# Side chains at the interface of a minibinder and a YlbF family regulator

The surface this binder covers is a largely hydrophobic stretch of helices, with a polar patch at one edge and proline-rich loops alongside. It belongs to our target, a YlbF family regulator from Eubacteriales, possibly just one domain of it. All structures and binding effects here are computed predictions, not experimental findings.

The target sequence: MSYIDKARELGEALKQTPEVQAILAAEAAIKADPEANEAFIQYQEKESQIVTTQMISKVIPEKDALALIDLKVRLMNKHSLIRTYFQAQQSFERVMAMVNLTITTTIHGMPSADQLPLPDEIKNMAQKVLESIGGGKQSKTLEIPKDMKLPPGLKLPPGLKIPGLSE

The 67-residue starting minibinder: SVKDMSKTSKKIKIDILHFIMKLLIEERFGKEAADNFGKDQLLDFVEENREIFGDKAVELVRELLEN

In silico complex, binder last:
């Protein structure tokens, strides 16, 4: 079986995920709402301008990237249908992170948990995660082992924003 | 170079660290916090939790992100 055939099979599996279904449903809902659709086109036009600038100059100015993020946040706060769409995209990024990690570690090999800058109690979880990726067992999601102790006093990074909740 | 710290090796370690840190954040703070935790926040997260990760972890994460 060719790698193109395997990629097609992966694409079909991804279409069946709740995350992809949520993106498709959110897109349809935006298209059916004229106010949300007009606002979403505004975002897509700004994003397209940045892509065009990158193709011409091979850089993206920091102010343009920040302006796109600011527009995204404003539209998410104003339009619940747009917020649903971007939240669905964020959830799908974890699925793709697993896919990408599986592909790259298959090609290049898996680093051992000892090569990661992690405390001992987290290294056990990290080892189980690495074994799940490299061991070939099928899992819909990776979960922290039930018997693992989380480090006490763990804090979020400063400036972490959750759109729609931090206002 | 003397270390096997090629650009690809650094990227793989960053991707794995990001994935593991998202699992930790999800367990402690919930899915929405984890979903909004980007790779650009790895250093800030390890620095904020330096007493847990240690000075060596902060320096290694900084080195992984610089090149």
């Amino acid at each position: 079986m060719s790698y193109i055939d395997k990629a097609r099979e992966l694409g079909e599996a991804l279409k069946q995920t709740p995350e992809v279904q949520a993106i498709l449903a959110a897109e349809a809902a935006i298209k059916a709402d004229p106010e949300a659709n007009e606002a979403f086109i505004q975002y897509q036009e700004k994003e397209s301008q940045i892509v065009t600038t990158q193709m011409i100059s091979k850089v993206i100015p920091e102010k343009d990237a920040l302006a796109l993020i600011d527009l995204k946040v404003r539209l998410m706060n104003k339009h619940s249908l747009i917020r649903t769409y971007f939240q669905a995209q964020q959830s799908f990024e974890r699925v793709m992170a697993m896919v990408n990690l599986t592909i790259t570690t298959t090609i290049h090999g898996m680093p051992s948990a000892d090569q990661l800058p992690l405390p001992d109690e987290i290294k056990n979880m990290a080892q189980k995660v690495l074994e799940s990726i490299g061991g070939g067992k099928q899992s819909k999601t990776l979960e922290i082992p039930k018997d693992m102790k989380l480090p006490p006093g763990l804090k979020l990074p400063p400036g972490l924003k959750i759109p729609g909740l931090s206002e | 170079s003397v270390k096997d710290m090629s650009k690809t090796s650094k990227k793989i370690k960053i991707d794995i660290l990001h994935f593991i840190m998202k699992l930790l954040i999800e367990e402690r703070f919930g899915k929405e916090a984890a979903d909004n935790f980007g790779k650009d926040q790895l250093l800030d997260f390890v620095e904020e939790n330096r007493e847990i990760f240690g000075d060596k972890a902060v320096e290694l994460v900084r080195e992984l992100l610089e090149n």

We compare each design with the template, the best binder up to that point, beginning with this one.

1. Ile12Val + Ala33Leu + Glu51Thr underperforms in silico. In the template, Ile12 rests against the target's Thr104, His108 and Pro111, Ala33 grazes its C-terminal loop, and Glu51 has no lasting partner. The variant cannot be placed reliably, so its contacts offer no explanation.

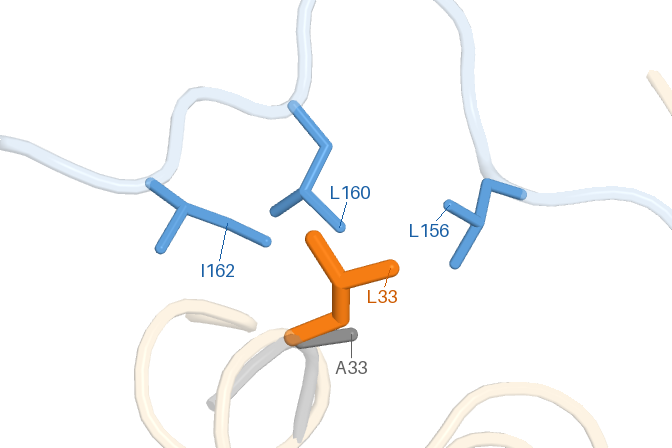
Ala33Leu, overlaid on the template's pose near target Leu156, Leu160 and Ile162, with the old side chain gray, the new orange and the target's residues blue. These views use one predicted model apiece and draw its polar contacts as dashes; only those that persist from model to model count as bonds in the text.

2. Lys13Phe leaves predicted binding about the same. The ring, on the binder's first helix, keeps the lysine's contacts with target Pro111 and Leu116 and trades Gln115 for Ser112 and Ala113. A positive charge therefore seems dispensable here, though the template keeps its lysine.

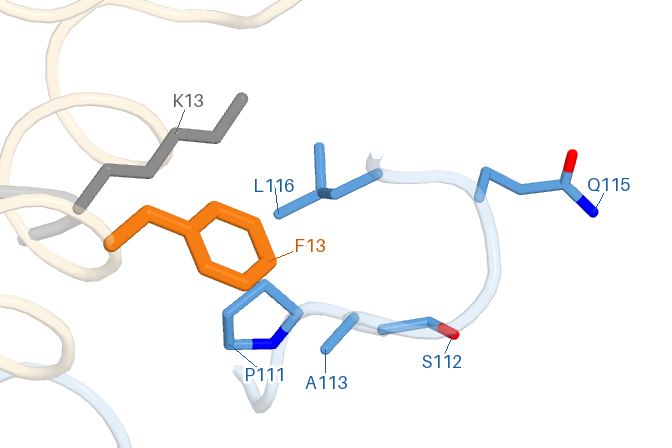
Lys13Phe beside target Pro111, Ser112, Ala113, Gln115 and Leu116.

3. With Ile20Arg + Leu24Phe + Glu32Leu, the modelled interface deteriorates sharply. The template's Ile20 and Leu24 cover a hydrophobic patch formed by target Ile122, Met125 and Ala126, while Glu32 meets target Ile162. Burying a charge or a bulkier ring could be costly, but no dependable pose emerges, and we cannot single out one substitution.

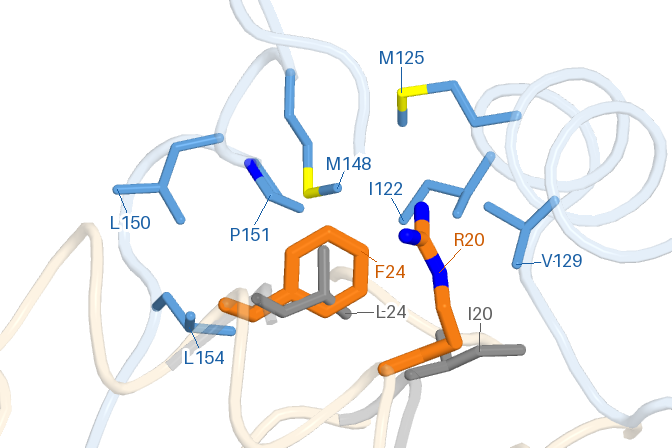
Ile20Arg + Leu24Phe near target Ile122, Met125 and Val129.

4. Phe45Gln makes no clear difference in silico. On the third helix, the phenylalanine lies against target Leu154 and Pro157. Glutamine keeps the proline contact and hydrogen-bonds to the backbone of target Lys155, perhaps offsetting the lost packing. The template stands.

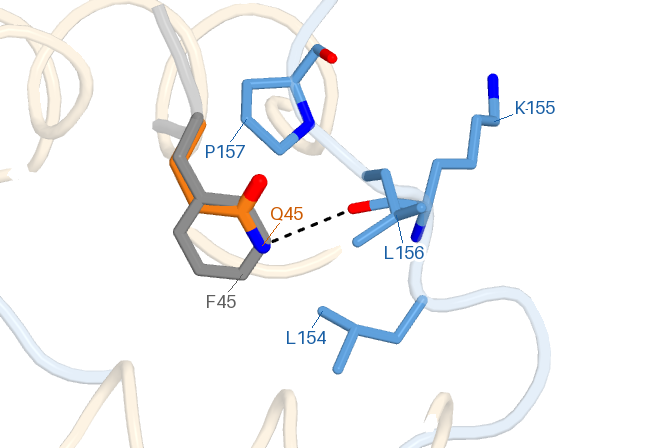
Phe45Gln alongside target Leu154, Lys155 and Pro157.

5. Ile16Val is predicted to bind about as well as the template, and is not kept. Though one carbon smaller, valine still reaches target Pro111, Leu116 and Leu130 from the first helix, and adds Leu101. This hydrophobic site apparently tolerates a little trimming.

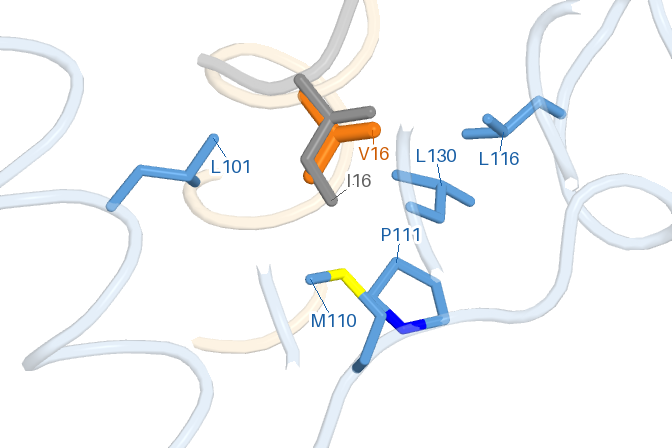
Ile16Val among target Leu101, Pro111, Leu116 and Leu130.

6. Lys22Gln is predicted to bind far more tightly, and becomes the template. Lysine has no stable partner at this first-helix position, whereas glutamine settles against target Arg94. The binder's Asp35 also gains a backbone hydrogen bond with target Gln90 and a contact with Ser91. Removing a positive charge beside the arginine plausibly relieves repulsion and lets this polar edge close up.

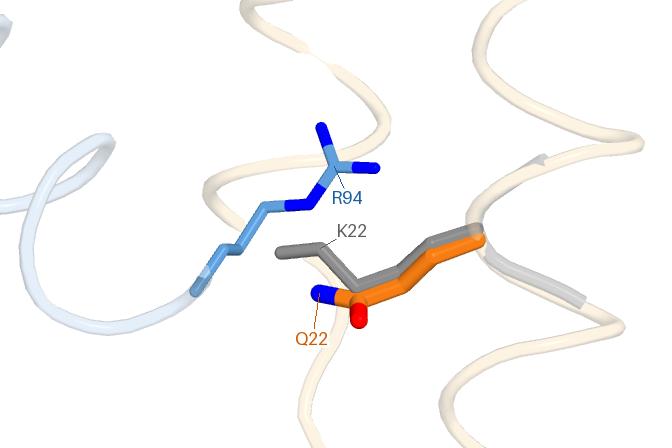
Lys22Gln next to target Arg94.

7. Gln22Lys + Leu23Glu + Ala34Gly underperforms by a wide margin in silico. Leu23 touches target Val129, Glu143 and Ile144; glutamate keeps the last, adds Met125 and forms a salt bridge with Arg94. The binder's Lys22 and Gly34 only brush that arginine, and its Asp35 loses contacts with target Gln90, Ser91 and Arg94. Design 6 makes the restored lysine our likeliest suspect, although the other substitutions may contribute.

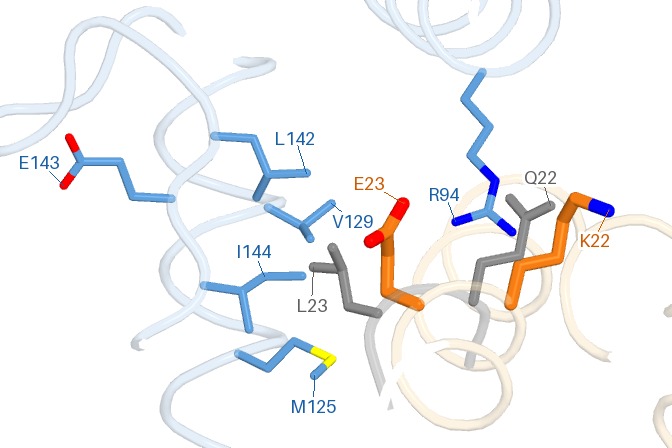
Gln22Lys + Leu23Glu near target Arg94, Met125, Val129 and Ile144.

8. Leu23Asp + Glu51Lys + Leu60Phe outperforms the template in silico, and all three substitutions carry forward. Asp23 exchanges the leucine's contacts for a salt bridge with target Arg94 and a contact with Met125. On the fourth helix, Phe60 spans target Leu116 and Pro117, where leucine reaches only the proline. Binder position 51 still lacks a consistent partner. Both charge pairing and broader packing could help, but their effects are not separated.

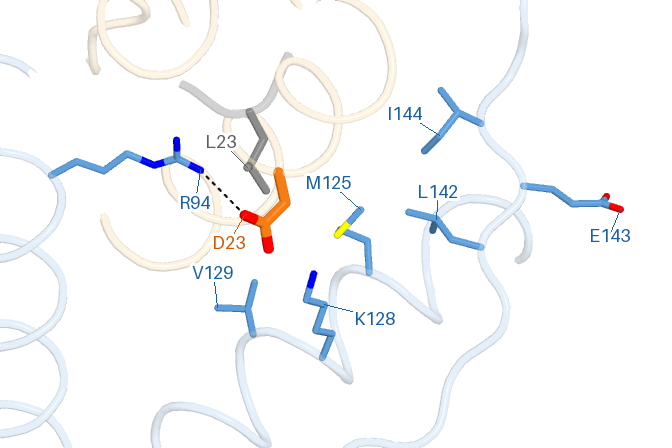
Leu23Asp with target Arg94, Met125, Val129 and Ile144.

9. Lys13Ala is predicted to diminish binding. The lysine stretches along target Gln115 and Leu116, while alanine scarcely reaches the latter. Since phenylalanine is tolerated in design 2, the cost probably comes from lost side-chain surface more than lost charge.

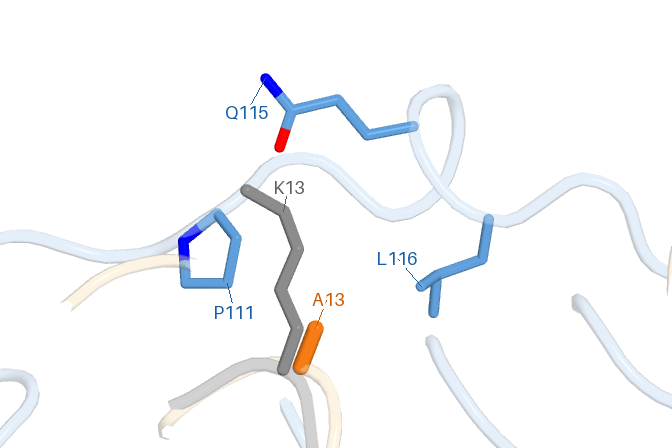
Lys13Ala facing target Pro111, Gln115 and Leu116.

10. With Gln22Phe, the modelled interface deteriorates. The ring contacts target Arg94, as glutamine does, but the binder's Glu26 loses its salt bridge to that arginine. Being uncharged is apparently not enough: a bulky ring may disturb the surrounding polar network.

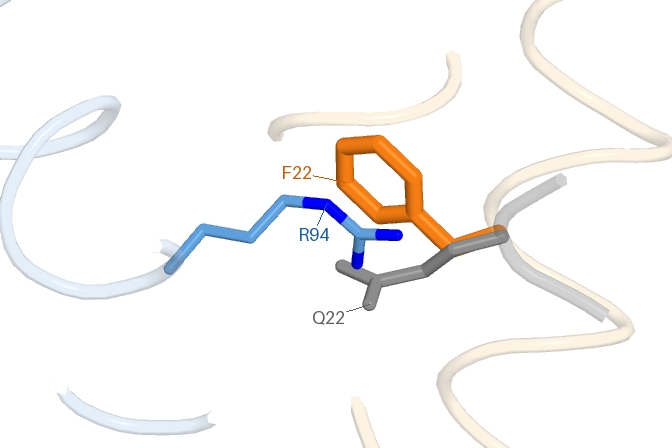
Gln22Phe beside target Arg94.

11. Phe53Tyr is predicted to bind more weakly. This third-helix ring keeps its contact with target Ile122 and adds Leu118, so the contacts do not explain the loss. One possibility is that the new hydroxyl sits poorly among hydrophobic neighbors.

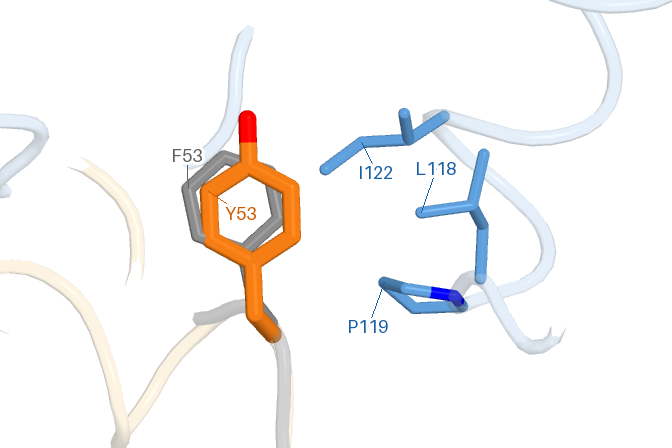
Phe53Tyr near target Leu118, Pro119 and Ile122, with the old binder overlaid on the new pose.

12. Glu48Gln leaves modelled binding essentially level, and the template stays. On the third helix, glutamate meets target Lys149 and Pro152; glutamine instead meets Lys155 and hydrogen-bonds to the backbone of Leu156. This target loop seems to accommodate either polar side chain.

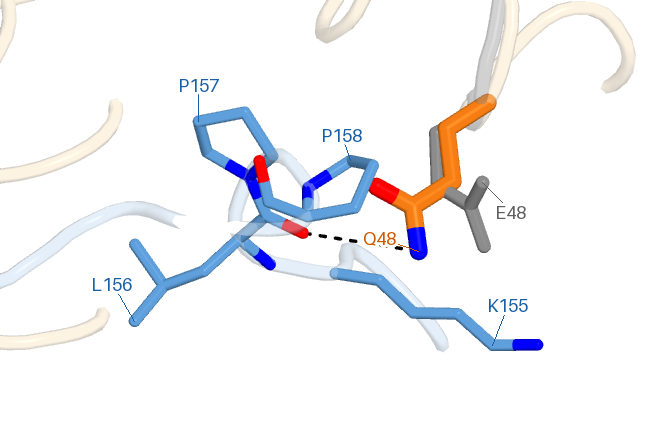
Glu48Gln near target Lys155, Leu156 and Pro157, with the old binder overlaid on the new pose.

13. Leu24Ile + Glu32Leu + Gln41Ile roughly matches the template in silico and is not adopted. Ile24 retains target Ile122 and Met125 while swapping Met148 for Leu150 and Leu154. Binder position 32 moves from target Leu160 to Gln87 and Ile162, and position 41 from target Leu154 to Pro157, Gly159 and Leu160. Together, they rearrange the loop contacts without evident benefit.

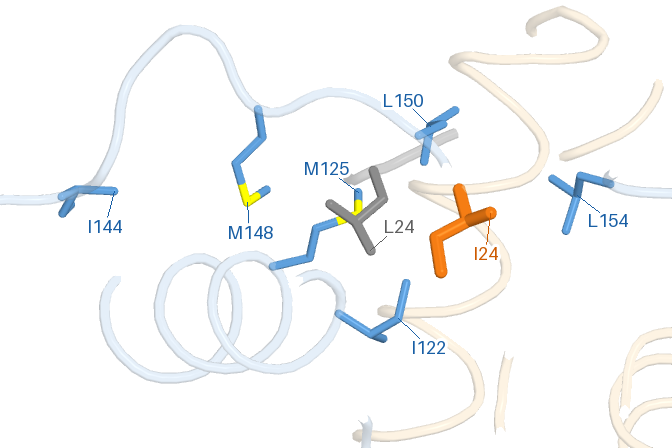
Leu24Ile among target Ile122, Met125, Met148, Leu150 and Leu154.

14. Ala34Leu is predicted to diminish binding greatly. From the second helix, alanine just skims target Arg94. Leucine presses against it and gains a backbone hydrogen bond with target Gln90, but the binder's neighboring Asp35 loses its hydrogen bond to target Ser91 and its salt bridge to Arg94. The added bulk appears to displace interactions worth more than those it makes.

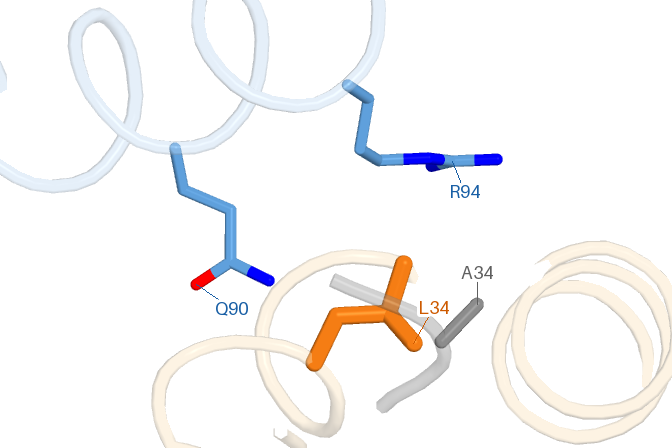
Ala34Leu next to target Gln90 and Arg94.

15. Ile16Val + Arg28Leu + Phe60Leu underperforms heavily in silico. Val16 keeps the isoleucine's partners. Leu28 gives up the arginine's hydrogen bond to the backbone of target Lys146 for contacts with Leu150 and Leu154, and the binder's Leu60 loses target Leu116. Because Ile16Val alone is neutral in design 5, suspicion falls on the other two substitutions, which we cannot separate.

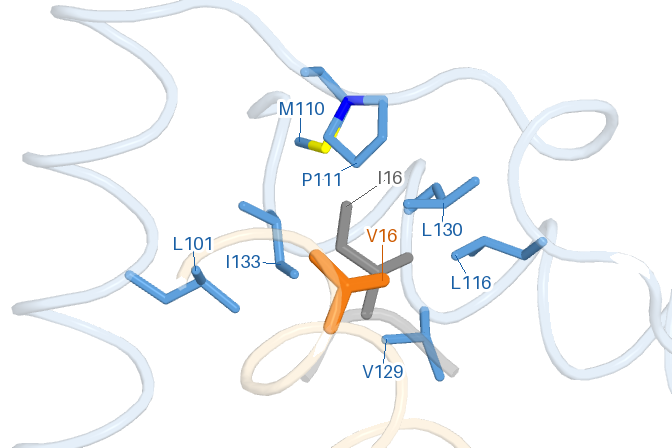
Ile16Val surrounded by target Leu101, Pro111 and Leu130.

16. Lys13Ile is expected to bind more weakly. Isoleucine keeps target Leu116 and trades Gln115 for Pro111, while the binder's Leu17, a helical turn away, loses target Leu116 and Leu118. With lysine and phenylalanine both acceptable and alanine falling short, this position seems to need reach, which a short, branched side chain supplies poorly.

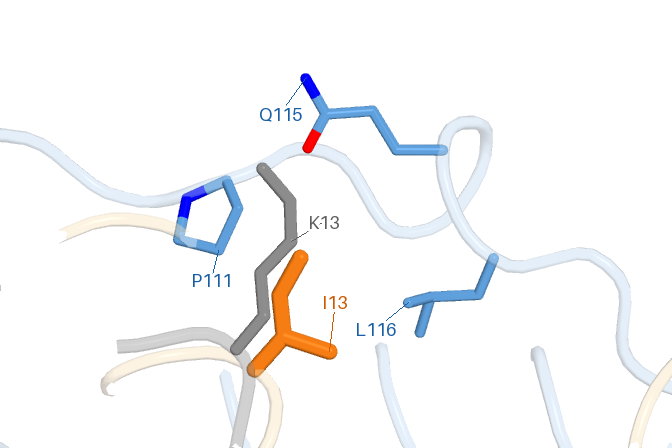
Lys13Ile beside target Pro111, Gln115 and Leu116.

The best overall is design 8, which carries Lys22Gln + Leu23Asp + Glu51Lys + Leu60Phe and is predicted to bind far more tightly than the starting binder, with a confidently modelled interface.

Its sequence: SVKDMSKTSKKIKIDILHFIMQDLIEERFGKEAADNFGKDQLLDFVEENRKIFGDKAVEFVRELLEN

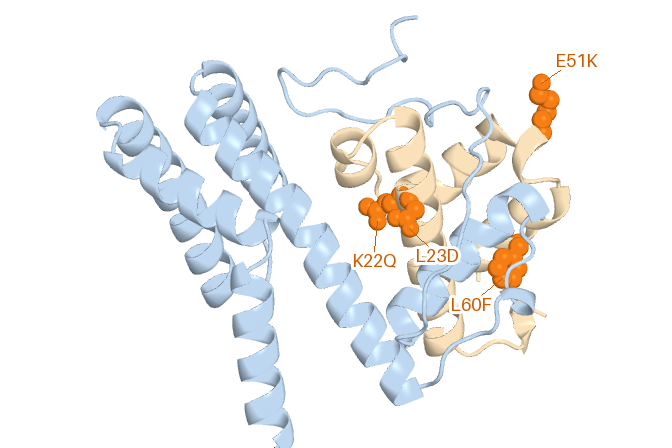
The whole final complex, with the target pale blue, the binder pale orange and the side chains that differ from the start as orange spheres.

So what does this target want? The predictions favor a hydrophobic stripe on the binder's first helix, made of Ile12, Ile16, Leu17, Phe19, Ile20 and Leu24, supported by a long side chain at 13 and phenylalanine at 53. Around target Arg94, they favor the binder's neutral, polar Gln22, small Ala34, and acidic Asp23, Glu26 and Asp35. The binder's Arg28 and Phe60 also look worth keeping, although their support, like that for Asp23, comes from combined substitutions.

The predictions argue against lysine or phenylalanine at binder position 22, bulk at 34, short side chains at 13, a hydroxyl at 53 and, less certainly, charge or extra bulk within the hydrophobic stripe. Reshuffling contacts from positions 45 and 48 to the target's C-terminal loop changes little, whereas the clearest modelled gain comes from suiting the polar network around its Arg94.